# A minibinder against the helices and loops of a DUF433 protein

A lone phenylalanine, set in a loop beside a proline and a serine, is the most distinctive residue of this site, which otherwise consists largely of helices rich in leucine and arginine. The target was a DUF433 domain-containing protein from Acidobacteriota, possibly a single domain of it, and the binder had 76 residues in three helices. All structures and binding outcomes here were predicted, with no measurements behind them.

Target sequence: MVAMAELATTLPAPLKVWDDGTIRVGSSRVLLDLVVYHFKQGATAEQIQHSFPSLCLRDVYGSIFYYLEHTEEIETYLVERERQGDEMERQIRNDHGATILQKRLEERRAKQLG

Starting binder: SPDEIPYHKVYFIIKYDIRKLISYLKEQGVSEEEIKKKRKKMQKIAFKFLDEHSGEEYVSFSDFIKFQEKLIKVLD

Modelled complex:
Amino acid sequence: MVAMAELATTLPAPLKVWDDGTIRVGSSRVLLDLVVYHFKQGATAEQIQHSFPSLCLRDVYGSIFYYLEHTEEIETYLVERERQGDEMERQIRNDHGATILQKRLEERRAKQLG
Amino acid sequence: SPDEIPYHKVYFIIKYDIRKLISYLKEQGVSEEEIKKKRKKMQKIAFKFLDEHSGEEYVSFSDFIKFQEKLIKVLD
Repeated sequence: MVAMAELATTLPAPLKVWDDGTIRVGSSRVLLDLVVYHFKQGATAEQIQHSFPSLCLRDVYGSIFYYLEHTEEIETYLVERERQGDEMERQIRNDHGATILQKRLEERRAKQLG
Repeated sequence: SPDEIPYHKVYFIIKYDIRKLISYLKEQGVSEEEIKKKRKKMQKIAFKFLDEHSGEEYVSFSDFIKFQEKLIKVLD
């Protein structure tokens, strides 16, 4: 009879903090922000993996587990990410002017008047 | 360079593009139920684009423009 090996009680999270301070999943550039967003919208891990085929299912589940275990910490991180995103959007708008999206919306509004 | 966008900036641009499209739908009087459906469709297109480029430090501006045209078509 083969004796059971000792059960591992800890697993490393499949998350890395990159030099820009963002948390990425597995060995990919996929942001934890995106995985958490999908999960909070009710997506299953399988549906999330389908949206990000570069991720393996293990890493999707590991990211969700980490979020559930560290919810307050991750939510604080996501709030700061939102603030950084607002500042980044302002910088991009200043540097590039109107985007094609803005021009298309103006065209649609003009059609309604005519 | 003006022909490329750093990948880490693309995510933020997309977030605000979708916010602008949602604001447009609200301005047009689209129901909240239909807005929710269109938001999910926009997000699916956006996440596919982000995943396709996740191995790159830069995204070409022409690829990004083509992506923005796909998002805009969701308004229809």

Each variant was built on the best design so far and compared with it. Target residues are marked as such; all others belong to the binder.

## Helix 1 and its neighbours

The first variant carried tyrosine in place of Phe12, asparagine in place of Asp17 and leucine in place of Ile72. Predicted affinity held steady, so the starting design stayed. Tyr12 added a hydrogen bond to the target's Arg81 and the other two kept their partners, while Arg19 lost its salt bridge to the target's Glu82.

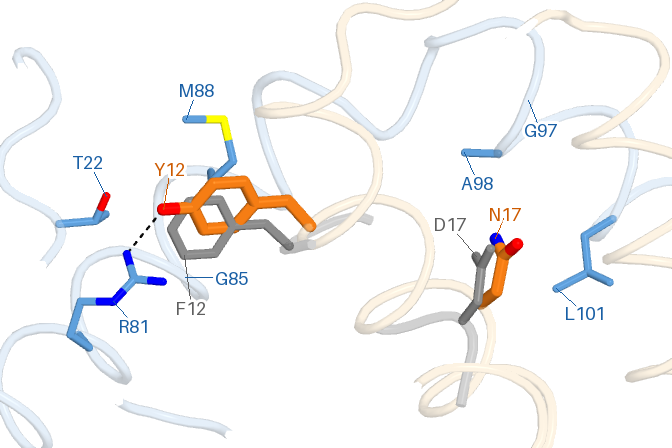
Tyrosine in place of Phe12 and asparagine in place of Asp17 near the target's Arg81, Met88 and Leu101, with old side chains gray, new ones orange and target residues blue. Throughout, dashed lines are the polar contacts of just the one model drawn; the discussion ignores those that don't recur across predictions.

Valine in place of Ile13, with asparagine in place of Asp17, was predicted to be tolerated but was not kept. The positions still rested on the target's Ile92 and Leu101, respectively.

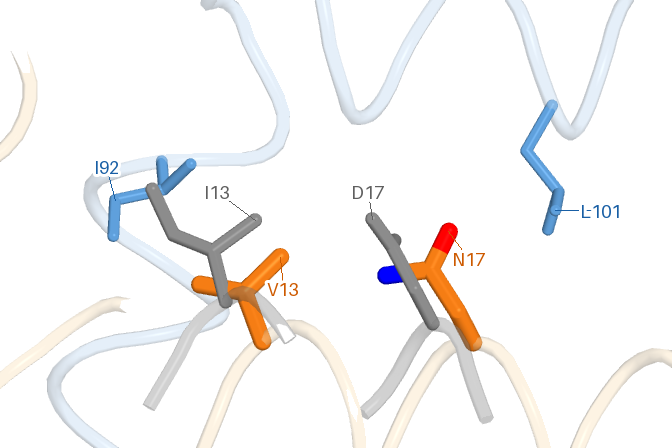
Valine in place of Ile13 and asparagine in place of Asp17, with the target's Ile92 and Leu101.

With phenylalanine in place of Gln28, glutamine in place of Gly55 and proline in place of Glu57, the modelled interface improved, and all three were carried forward. Phe28 traded a hydrogen bond to the target's Gln112 for packing against that residue and the target's Arg109. Gln55 reached the target's Ser28, and Ser54 formed a backbone hydrogen bond with the target's Arg29. Proline may have steadied this binder loop.

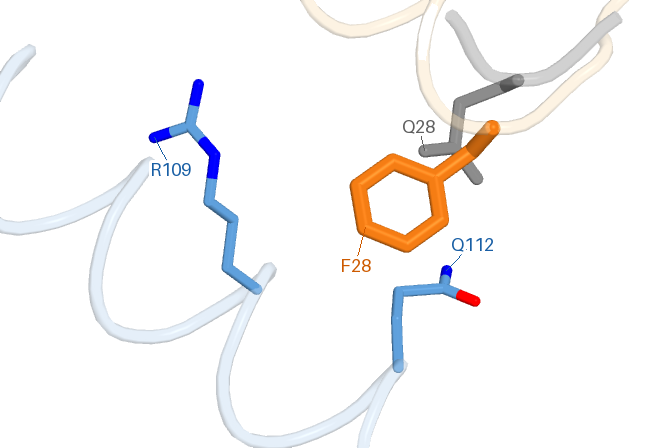
Phenylalanine in place of Gln28, with the target's Arg109 and Gln112.

## Helix 2 and the surrounding contacts

Next came asparagine in place of Asp17 and alanine in place of Phe47. Predicted affinity rose, and both were kept. The large ring had touched the target's Leu34, Tyr37, His38 and Phe52; alanine retained only the last. Asn17 stayed on the target's Leu101 and had brought no gain in earlier combinations, so the smaller residue 47 may have let the binder settle better.

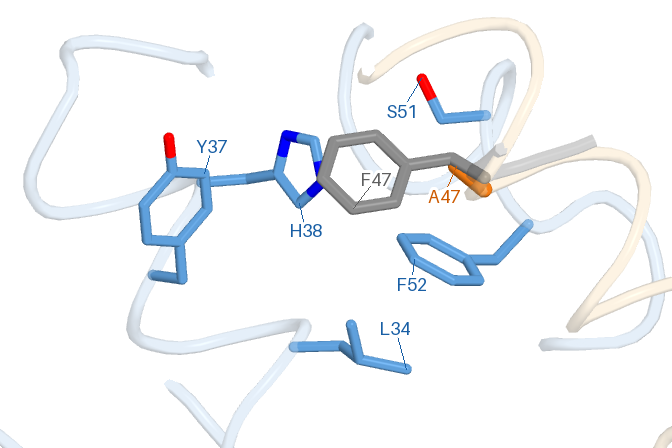
Alanine in place of Phe47, with the target's Leu34, Tyr37, His38 and Phe52.

Asparagine in place of Arg19, serine in place of Leu21 and phenylalanine in place of Leu50 were together predicted to be severely damaging. The old residues had bridged to the target's Glu89 and lain against its Leu105 and Leu34. The variant could not be placed reliably, leaving the cause open.

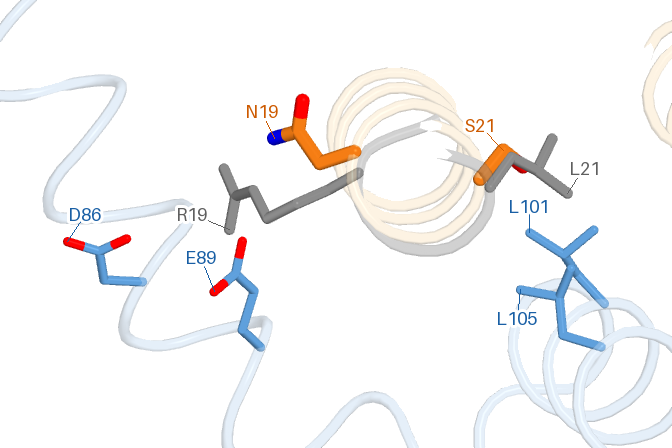
Asparagine in place of Arg19 and serine in place of Leu21, with the target's Glu89 and Leu105.

A variant with leucine in place of Lys20, glutamate in place of Gln43 and serine in place of Asp51 ranked higher and became the best design so far. Leu20 offered the target's Leu101 an uncharged, greasy partner and also reached its Gln102. Glu43 preserved the hydrogen bond to the target's Tyr37, and Ser51 added backbone bonding to the target's Ser54. Any of these could have contributed.

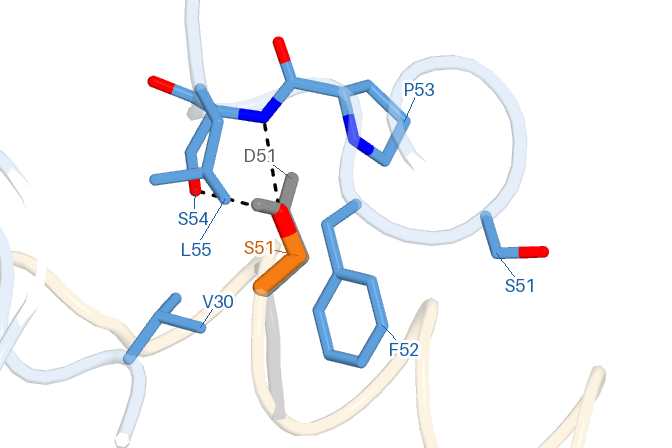
Serine in place of Asp51, with the target's Phe52, Pro53 and Ser54.

## The binder's loop and the flanking helices

Predicted affinity fell sharply with tryptophan in place of Tyr7, glutamine in place of Glu69 and glutamate in place of Asp76. Trp7 stayed against the target's Arg29 and bonded to its backbone, but helix 3 and the tail lost their salt bridges to the target's Arg104 and Arg108. Both the charge and the length of those acids may matter.

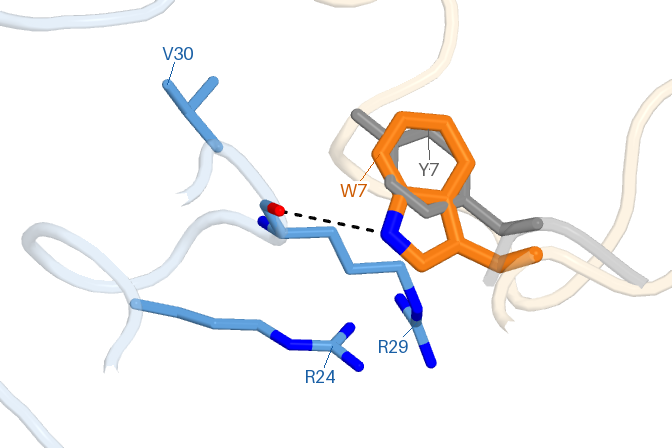
Tryptophan in place of Tyr7, with the target's Arg24, Arg29 and Val30.

For histidine in place of Ile13, tyrosine in place of Phe28 and tyrosine in place of Ser54, the predicted effect was strongly negative. No trustworthy pose emerged. Ile13 had sat on the target's nonpolar Ile92 and Ala98, and Ser54 close against its Arg29, so added polarity or bulk were plausible causes.

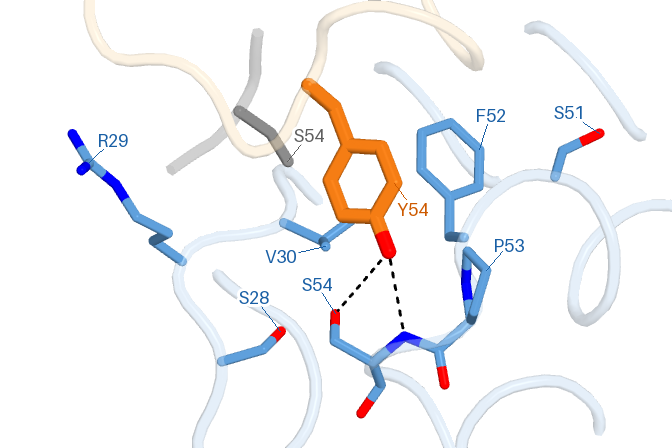
Tyrosine in place of Ser54, with the target's Arg29 and Ser54.

Valine in place of Ile13, lysine in place of Arg19 and leucine in place of Phe61 left the ranking about level and were not adopted. Lys19 maintained the salt bridge to the target's Glu89. Val13 let go of the target's Ala98 and Leu61 only grazed its Ile100, apparently at little net cost.

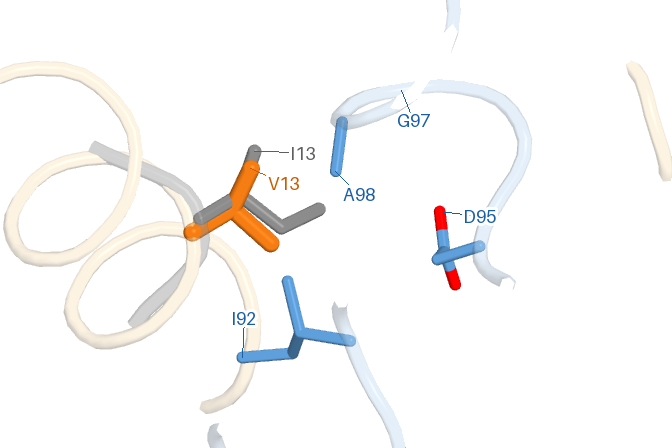
Valine in place of Ile13, with the target's Ile92 and Ala98.

The modelled interface deteriorated greatly with lysine in place of Tyr16, tryptophan in place of Ser54 and leucine in place of Gln68. Again the pose was uncertain. Tyr16 had spanned the target's Glu89, Ile92, Arg93 and Ala98, and Gln68 had bonded to the backbone of its Gly97. Losing either could have hurt, as could another large ring at position 54.

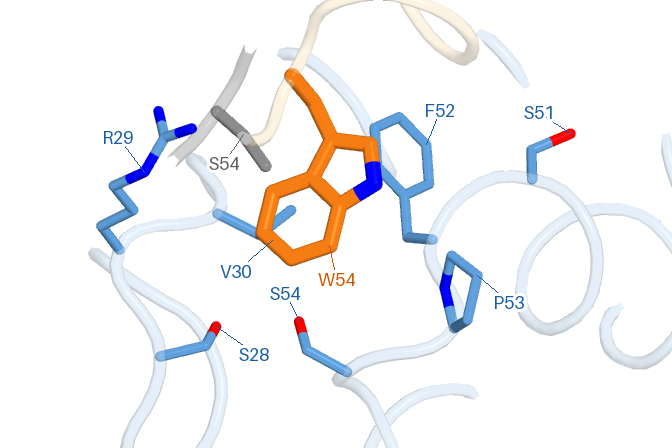
Tryptophan in place of Ser54, with the target's Arg29 and Ser54.

## Polar contacts and packing along the helices

Tyrosine in place of Phe12, glutamine in place of Lys44 and asparagine in place of Glu56 were predicted to be advantageous and were carried forward. Tyr12 kept the ring on the target's Gly85 and Met88 while bonding to its Arg81. Gln44 gained a hydrogen bond to the target's Ser51, and Lys48 to the backbone of its His50; position 56 remained peripheral. Tyr12 had appeared earlier without net benefit, so it could not be credited alone.

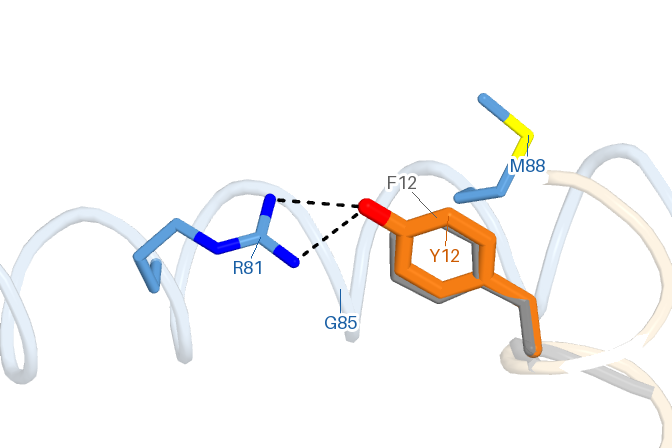
Tyrosine in place of Phe12, with the target's Arg81, Gly85 and Met88.

With lysine in place of Glu27, glycine in place of Ala47 and threonine in place of Leu75, the design ranked far lower. Charge reversal removed the salt bridge to the target's Arg109, Thr75 lost hold of its Arg108, and Gly47 only brushed its Ser51 and Phe52. Glycine may also have loosened helix 2.

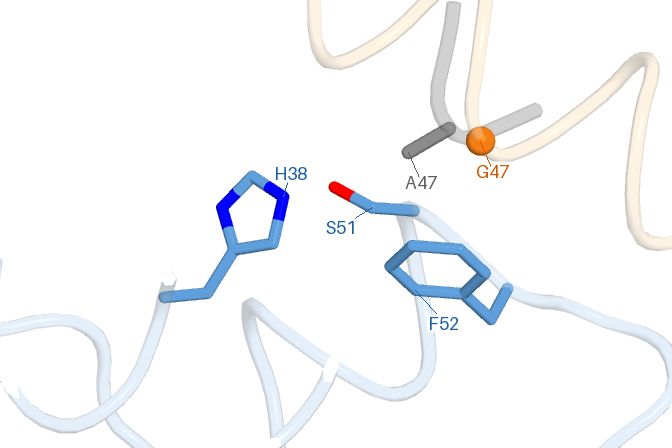
Glycine in place of Ala47, with the target's His38, Ser51 and Phe52.

Threonine in place of Leu21 and glutamine in place of Lys48 hardly moved predicted affinity, and neither was kept. Thr21 largely withdrew from the target's Leu101 and Leu105, though Ile72 now reached the latter, perhaps compensating. Gln48 lost the bond to the target's His50 but retained backbone bonding to its Ser51.

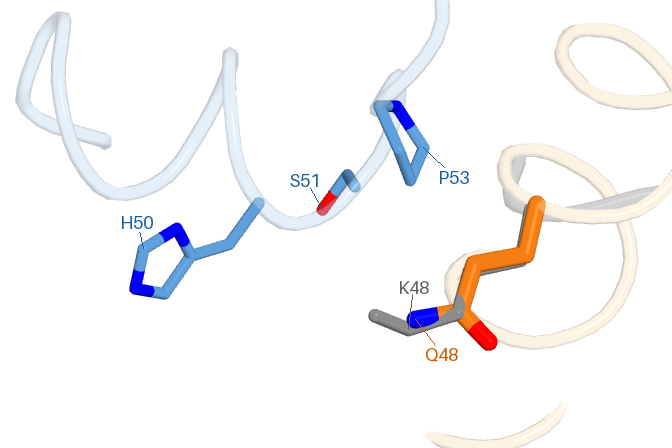
Glutamine in place of Lys48, with the target's His50, Ser51 and Pro53.

Combining lysine in place of Arg19, glutamate in place of Lys37 and leucine in place of Ile72 had a large negative predicted effect. Lys19 switched from the target's Glu89 to its Glu82 and Asp86, Leu72 kept the same partners, and position 37 stayed out of contact. Lys9's salt bridge to the target's Asp95 vanished, but the contacts did not single out a cause.

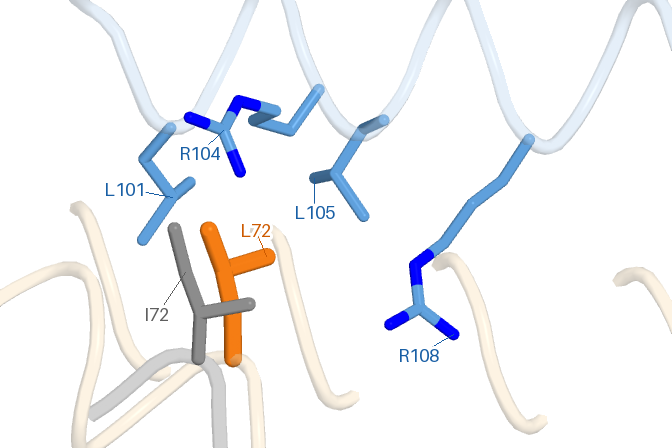
Leucine in place of Ile72, with the target's Leu101 and Arg104.

## Around the target's loops

Asparagine in place of Lys48, alanine in place of Ser54 and aspartate in place of Phe61 made predicted affinity fall steeply. Asn48 lost the bonds to the target's His50 and Ser51. Ala54 held the backbone of the target's Arg29 but no longer bonded to its Ser54. Asp61 bonded to the target's His96 and left its Ile100, probably a poor neighbour for a charge.

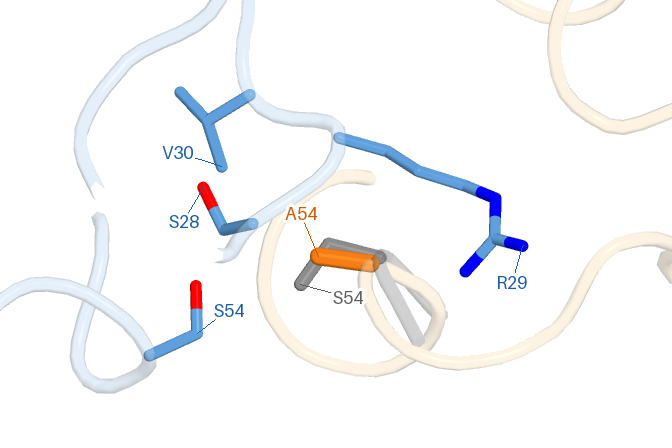
Alanine in place of Ser54, with the target's Arg29 and Ser54.

Serine in place of Tyr12, aspartate in place of Ser51 and lysine in place of Pro57 also ranked much lower. Ser12 lost the target's Arg81 and Gly85, suggesting that the ring mattered. Asp51 gave up its backbone's bond to the target's Ser54, and Lys57 put a positive charge beside the target's Arg29.

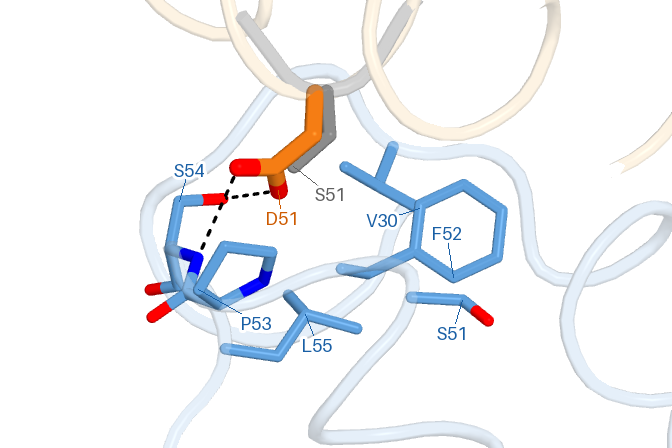
Aspartate in place of Ser51, with the target's Phe52, Pro53 and Ser54.

Lysine in place of Arg19, paired with leucine in place of Phe67, was predicted to be highly damaging. Lys19 lost the target's Glu89, and bonds to its His50 and Ser51 disappeared. Position 67 made no lasting target contact either way. Since Lys19 had once been tolerated, Leu67 may have disturbed the binder's own packing.

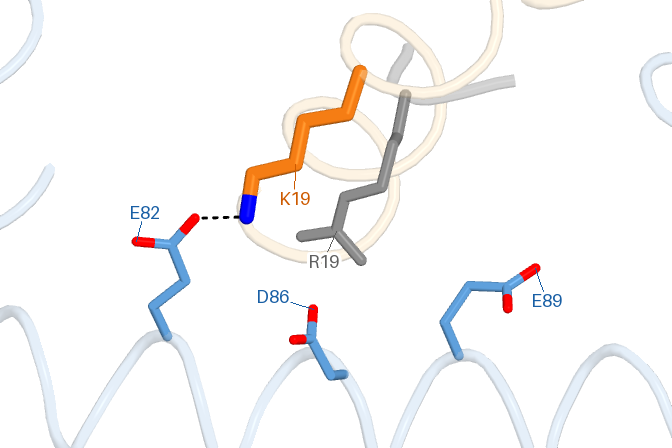
Lysine in place of Arg19, with the target's Glu82, Asp86 and Glu89.

The modelled interface deteriorated with glutamate in place of Phe28, aspartate in place of Ala47 and aspartate in place of Ser51. Glu28 formed a salt bridge with the target's Arg109 and Asp47 bonded to its His38, while Asp51 again lacked the bond from its own backbone. The gains seemingly did not repay lost packing on the target's Gln112 and Leu113 and lost bonds to its Ser51.

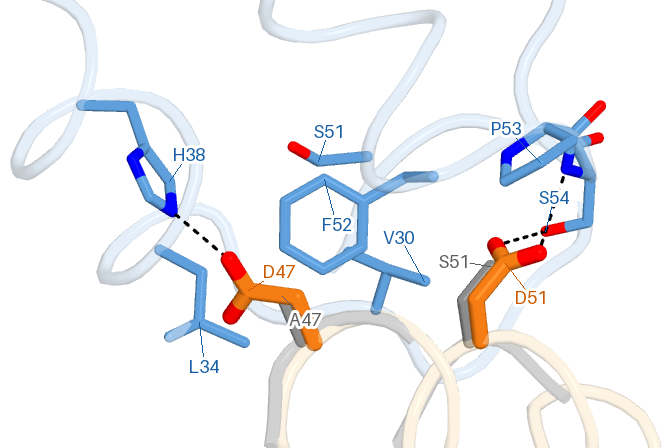
Aspartate in place of both Ser51 and Ala47, with the target's His38, Phe52 and Ser54.

Isoleucine in place of Leu21, serine in place of Glu43 and leucine in place of Phe61 ranked lower. Ile21 kept its partners, but Ser43 appeared too short to bond to the target's Tyr37, and Leu61 slipped off its His96 and Ile100. Leu61 had been tolerated before, making Ser43 the likelier suspect.

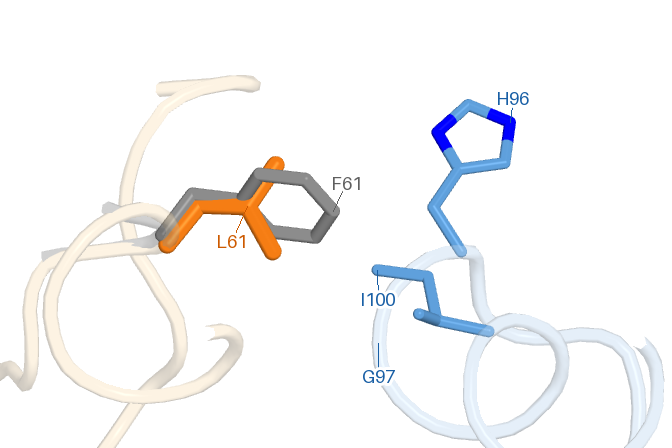
Leucine in place of Phe61, with the target's His96, Gly97 and Ile100.

## The whole interface

The best design overall was the variant that introduced Tyr12, Gln44 and Asn56, inheriting Asn17, Leu20, Phe28, Glu43, Ala47, Ser51, Gln55 and Pro57. It ranked far above the start, with a confidently predicted interface.

Final binder: SPDEIPYHKVYYIIKYNIRLLISYLKEFGVSEEEIKKKRKKMEQIAAKFLSEHSQNPYVSFSDFIKFQEKLIKVLD

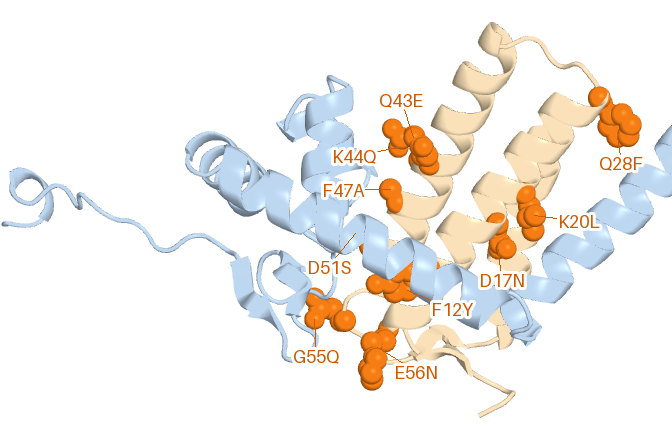
The final complex, target pale blue and binder pale orange, with side chains that differ from the start as orange spheres.

Because mutations came in groups, single-position preferences remain inferences. Along helix 1, the predictions favored aromatic rings at 12, 16, 24 and 28 and aliphatic side chains at 13 and 20, covering the target's helical face from Met88 to Leu113. They favored acids at 27, 69 and 76 opposite the target's Arg109, Arg104 and Arg108, and a positive residue at 19 near its Glu89.

Beside the target's Phe52, the preferred designs had small residues, alanine at 47 and serine at 51, flanked by longer hydrogen-bonding side chains at 43, 44 and 48. Serine at 54 and proline at 57 accompanied a close fit to the target's Arg29. The predictions argued against combinations that put large rings at 54, removed the rings at 12 or 16, placed charge at 61 or broke the salt bridges to the target's arginines.